Researcher: The target is a UBP-type zinc finger domain-containing protein from Streptosporangiales.

Target sequence: MPVTPRSERCPACQALDATWTRLRVCLNCGWVACSDDSPHQHGRAHYLETDHPVVGALEPGSTWKWCYVHRREV

Starting minibinder: SNEFERRLRRLERIIIRAARKVKGALERAAAEGASPAEIERYRNELRAVVRAFLNAKTIRDLERVKRELRRLLREVRARFGPDVSAILRALN

Co-folded model of the target and the binder:
Amino acid sequence: MPVTPRSERCPACQALDATWTRLRVCLNCGWVACSDDSPHQHGRAHYLETDHPVVGALEPGSTWKWCYVHRREV
Amino acid sequence: SNEFERRLRRLERIIIRAARKVKGALERAAAEGASPAEIERYRNELRAVVRAFLNAKTIRDLERVKRELRRLLREVRARFGPDVSAILRALN
């Protein structure tokens, strides 16, 4: 089943009153978190905490997927 | 540097194994009626280790993260009993 993003924002950044550069969605569970070029890298934190290694972009129509294990687009 | 990157990648894999063990122990503890506040405290301690790892810039920083992770694993083992011996050996 395709994964539905759980939010339109980074909840972890919101809890810190922080900003992000871009958003990613975990393709395993739908958790939304900020990108690696953001100050807090919440997407990478999610990968480390859950072992969910693949994220996608939130932009409609995007087929971009990134894998933290392979360190490349997949 | 190549040495920093090698150590960073090794510690990354150890953190993932550790997080899985801690998460499993906390899930079992919650199902057995452990206090939600206590469960959240351990989750916050794990998040703190992960943040320290993401902020590490030197080998000295990585060694600090290893010490913090070792402390967390020992606390979780003492409180909830998961077998973390292999992970603790990998941190040496």

Modeller: All structures and binding effects here are computed, and only experiments could confirm them.

Researcher: With the starting design as the reference, what does R9Y+E12Y+V50L do?

Modeller: It is predicted to bind worse. The binder shifts: its position 9 leaves target R71 for A12 and A15, and position 12 trades target Y47 and L48 for W31 and H46. Binder L50 loses the packing that valine has against target A45, L48 and E49.

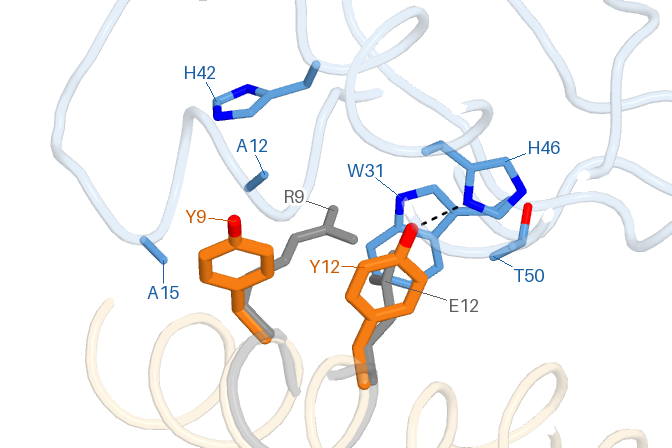
E12Y+R9Y near target A12, A15, W31 and H46, with the old binder overlaid on the new pose, old side chains gray, new ones orange and target residues blue. In every panel, a dashed line is a polar contact in that particular model; only those that persist from model to model count as bonds in the text.

Researcher: What about I16A+L46Y?

Modeller: This pair is predicted to boost binding greatly, and it becomes the reference. On binder helix 1, alanine keeps only target Y47 of isoleucine's partners, while binder R20 gains packing against target D51. On helix 2, where leucine has no lasting contact, Y46 hydrogen-bonds to the backbone of target L48 and rests against E49. Less bulk may let the helix settle while tyrosine adds reach and a hydroxyl, but neither mutation is tested alone.

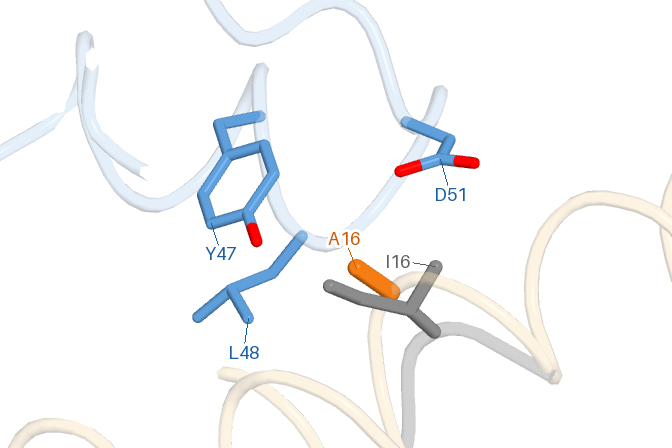
I16A beside target Y47, L48 and D51.

Researcher: How does E12Q+A16N+L54D compare with that?

Modeller: Computed binding goes down sharply, and no reliable pose emerges. In the reference, binder E12 forms a salt bridge with target R44, A16 touches target Y47, and L54 covers target R44, A45 and L48. Removing that charge pair and making nonpolar contacts polar could both hurt.

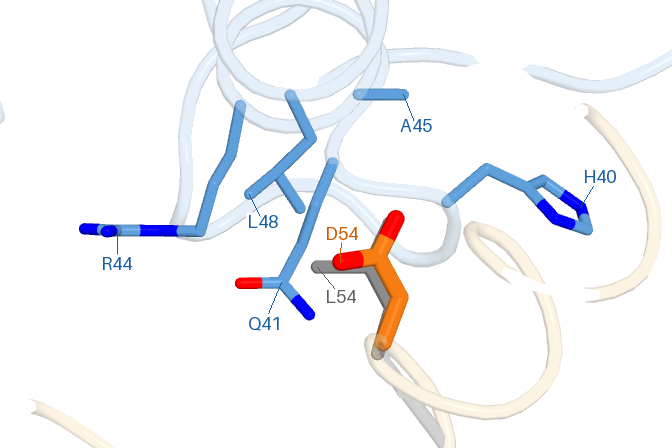
L54D overlaid on the earlier pose, near target R44, A45 and L48.

Researcher: And E12I+A16L?

Modeller: It is predicted to be strongly deleterious. The binder docks differently, with I12 against target H40 and L16 against target Q41 and A45. Isoleucine cannot keep the salt bridge to target R44, and leucine may be too bulky for alanine's place beside target Y47.

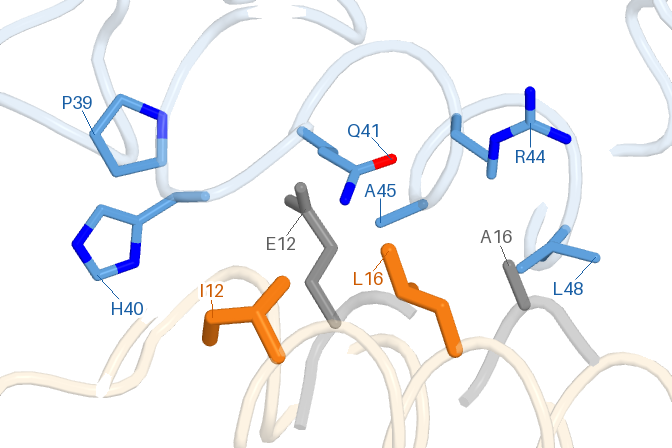
A16L+E12I near target H40, Q41 and A45, with the old binder overlaid on the new pose.

Researcher: What happens with I15A+R47N?

Modeller: The variant is predicted to bind far worse, and its placement is uncertain. Binder I15 lies against target L48 in the reference, whereas binder R47 only grazes target E49. Alanine probably gives up hydrophobic cover, and asparagine may forfeit some charge attraction.

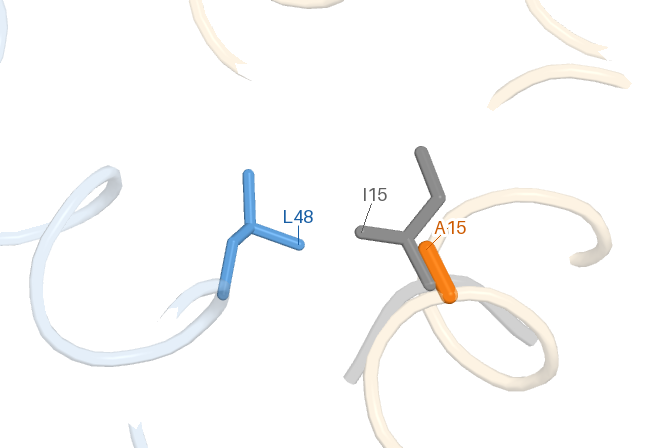
I15A overlaid on the earlier pose, beside target L48.

Researcher: How does R20L+R51E+F53Y fare?

Modeller: It is predicted to destabilize the complex severely, leaving no dependable pose. Leucine cannot replace binder R20's salt bridge to target D51, nor can glutamate donate R51's hydrogen bond to the backbone of target H40. Tyrosine adds a hydroxyl to a ring that meets target L48. Any of these could contribute.

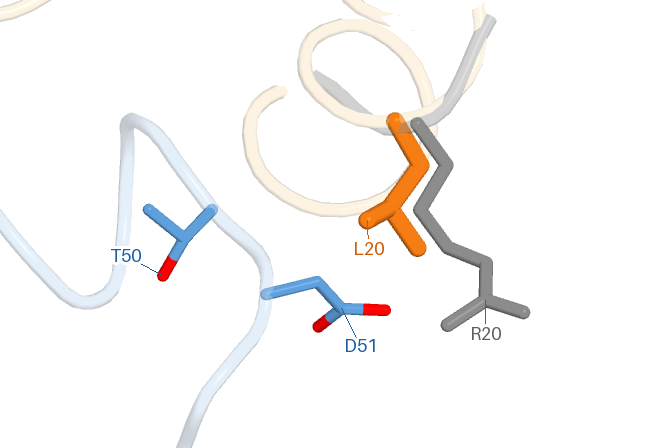
R20L overlaid on the earlier pose, near target T50 and D51.

Researcher: What does R13Y+A19I+L54F give?

Modeller: A large drop in computed binding, with no trustworthy pose. In the reference, binder R13 only brushes target Y47 and V69, but A19 sits against target E49 and T50, and L54 against the same target helix. Larger side chains there may hold the helices apart.

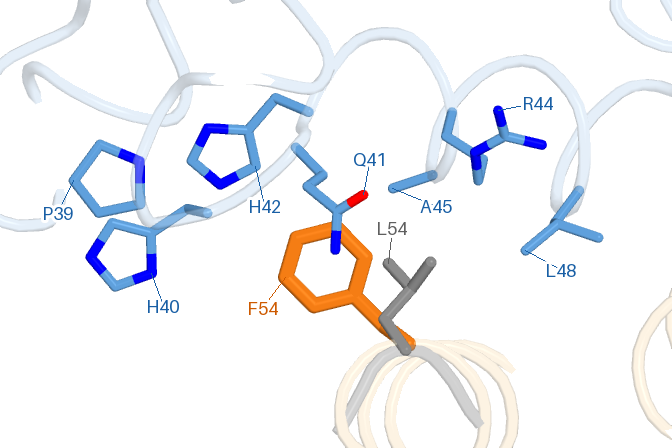
L54F overlaid on the earlier pose, near target Q41, R44, A45 and L48.

Researcher: And A19L+L54G?

Modeller: This is predicted to diminish binding greatly, and the pose is unresolved. Leucine may crowd target E49 and T50. Glycine removes the side chain covering target R44, A45 and L48, and could also loosen binder helix 2.

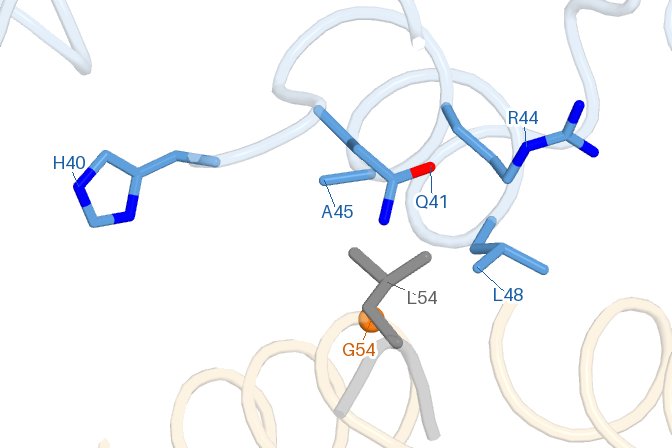
L54G overlaid on the earlier pose, near target R44, A45 and L48.

Researcher: What is the effect of A19E+Y46M?

Modeller: Computed binding falls steeply, without a convincing pose. Glutamate would bring bulk and negative charge next to target E49, a plausible source of repulsion. Methionine lacks the hydroxyl that binder Y46 offers the backbone of target L48.

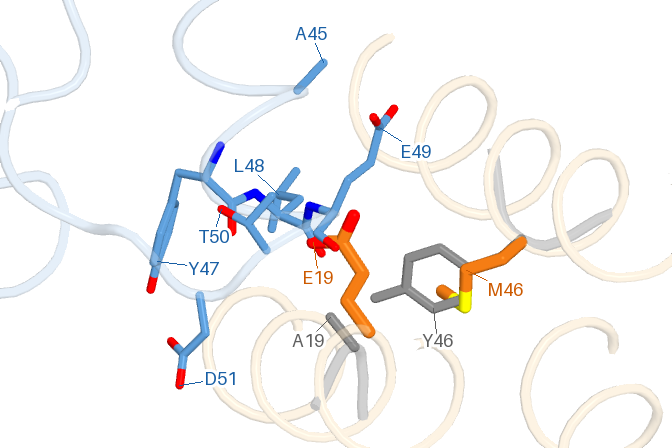
A19E+Y46M overlaid on the earlier pose, near target L48, E49 and T50.

Researcher: How about R9Y+Y46H?

Modeller: It is predicted to bind much worse, and the binder cannot be placed reliably. Tyrosine removes a positive charge near target R71, which ought to ease repulsion. Histidine may be too short to reach the backbone of target L48, although that explanation is tentative.

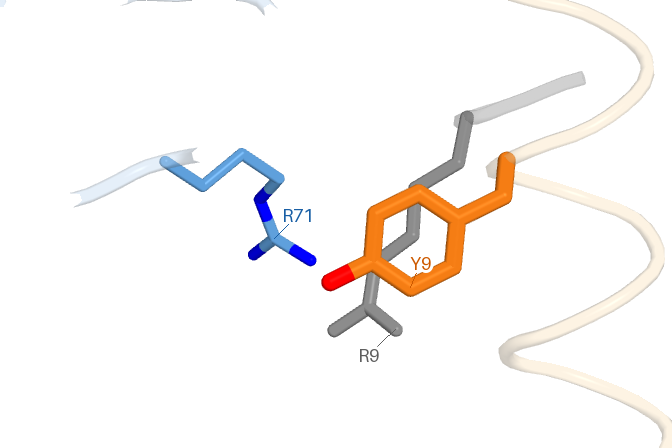
R9Y overlaid on the earlier pose, beside target R71.

Researcher: What does the trial of R9Y+A19G+A48R show?

Modeller: It is predicted to be roughly neutral, so the reference stays. Binder Y9 leans on target R71 without the like charge, G19 gives up target E49 and T50, and position 48 still has no stable partner. Binder I15, A16 and V50 lose packing against target L48, Y47 and E49, respectively. Reduced repulsion may offset these losses.

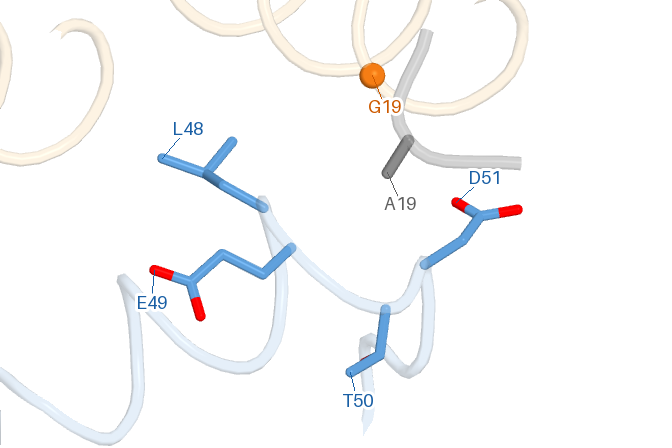
A19G near target L48, E49, T50 and D51.

Researcher: And R9Y+A19G+F53I?

Modeller: Computed binding goes up, making this the reference, with I16A+L46Y retained. Binder Y9 meets target R71, G19 skims target L48 and E49, and I53 touches target L48 more lightly than phenylalanine does. Binder R13 gains a salt bridge to target D51, while E12 and V50 lose packing against target Y47 and E49, respectively. The previous trial suggests that F53I helps, perhaps by letting the helices resettle, but the absence of A48R also separates the two.

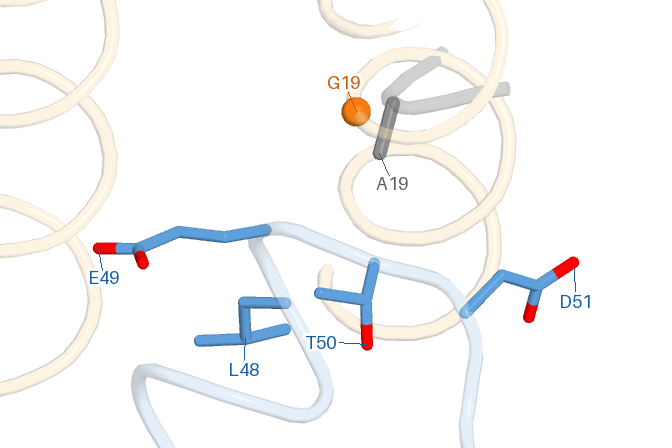
A19G beside target L48, E49, T50 and D51.

Researcher: What does R51E+L54F do on that background?

Modeller: It is predicted to be deleterious. Binder E51 loses arginine's hydrogen bond to the backbone of target H40, and the bridge from binder R13 to target D51 disappears. F54 keeps leucine's partners and adds target Q41, but broader packing apparently does not compensate.

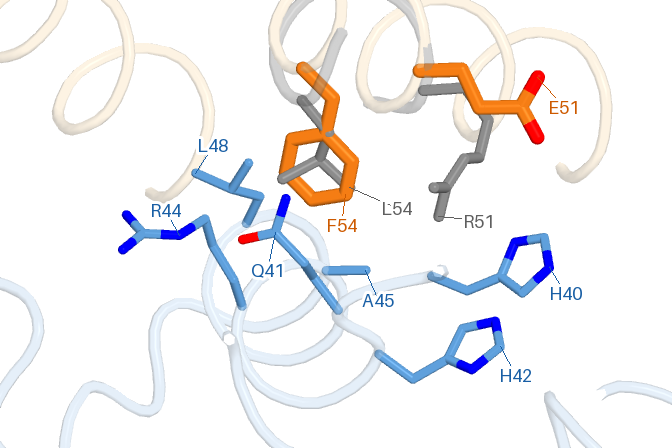
L54F+R51E near target H40, Q41, R44, A45 and L48.

Researcher: What about G19A+Y46L+N92Q?

Modeller: The combination is predicted to diminish binding. Binder A19 and V50 gain packing against target E49, but L46 loses both of tyrosine's contacts, with target L48 and E49. Binder loop position 92 stays unengaged. Losing tyrosine is a plausible cause, though it is not isolated.

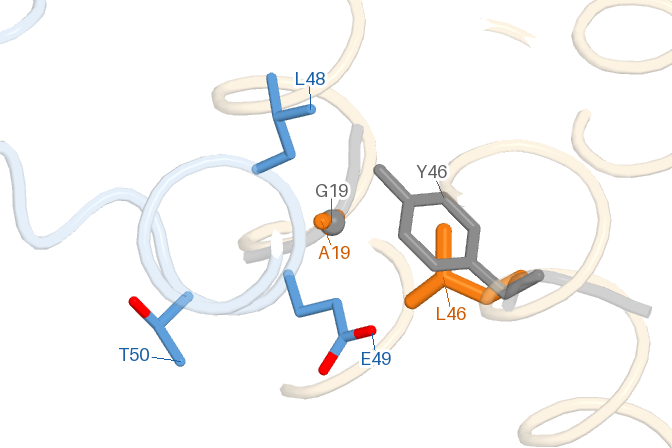
G19A+Y46L near target L48, E49 and T50.

Researcher: How does I15V+A16V compare?

Modeller: Computed binding goes down. The shorter binder V15 no longer reaches target L48. V16 keeps alanine's partners in this reference, target Y47, L48 and D51, and binder V50 picks up target E49. Lost cover at position 15 or crowding at 16 could be responsible.

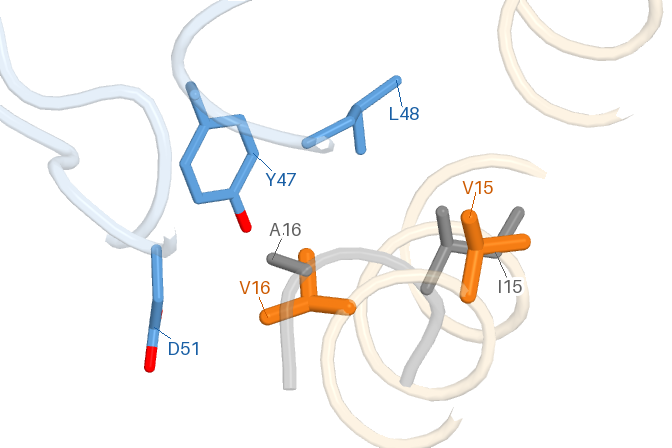
A16V+I15V beside target Y47, L48 and D51.

Researcher: And S1N+E45R+Y46H?

Modeller: Predicted binding is about unchanged, and the reference stays. Binder positions 1 and 45 have no lasting target contact before or after. H46 loses the hydrogen bond to target L48 but still lies against E49, so ring packing may suffice here. The contacts do not explain why histidine is tolerated now but fares badly in R9Y+Y46H.

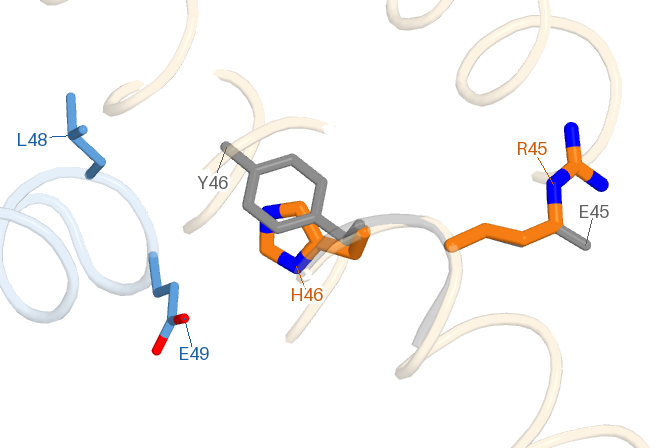
Y46H+E45R with target L48 and E49.

Researcher: What happens with G19L+R51Q?

Modeller: It is predicted to destabilize the complex greatly. Binder L19, like glycine, only grazes target L48 and E49, and Q51 loses the hydrogen bond to target H40. Binder Y46 lets go of target L48 and E49, and R13 of target D51, although binder K23 gains a hydrogen bond to the backbone of target E49. Leucine's bulk, the missing arginine or both may unseat these contacts.

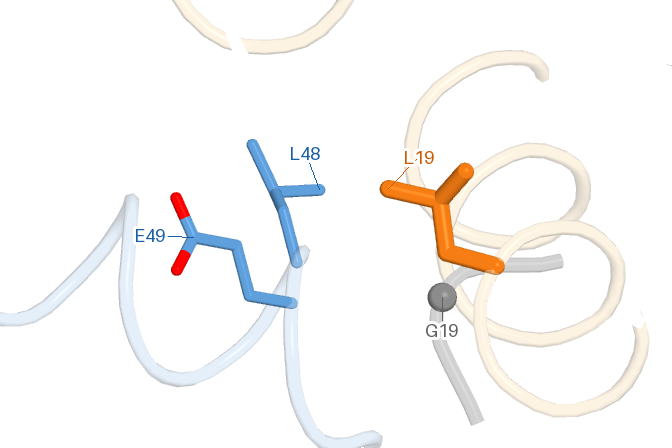
G19L beside target L48 and E49.

Researcher: Which design ranks best overall?

Modeller: The one carrying R9Y+I16A+A19G+L46Y+F53I. It is predicted to bind far better than the start, with a confidently modelled interface.

Its sequence: SNEFERRLYRLERIIARAGRKVKGALERAAAEGASPAEIERYRNEYRAVVRAILNAKTIRDLERVKRELRRLLREVRARFGPDVSAILRALN

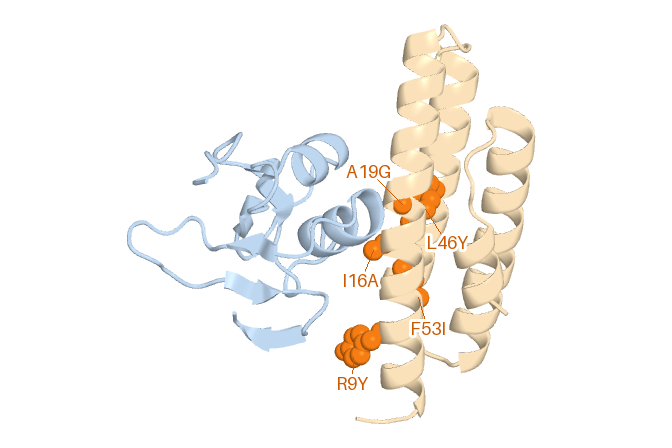
The final complex, with the target pale blue, the binder pale orange and side chains that differ from the start as orange spheres.

Researcher: What does this target want from a binder?

Modeller: The predictions favor hydrophobic cover around target L48 from binder I15, V50 and L54, bordered by polar contacts: binder E12 with target R44, R13 and R20 with target D51, and R51 with the backbone of target H40. They also favor small residues at binder positions 16 and 19, and a ring at 46 against target E49, with tyrosine more dependable than histidine. Binder Y9 beside target R71 and the smaller I53 suit this combination.

Because the mutations come in groups, these preferences are inferences. The predictions argue against adding bulk at binder positions 16 or 19, shortening I15, replacing L54, or removing the charged side chains at 12, 20 and 51.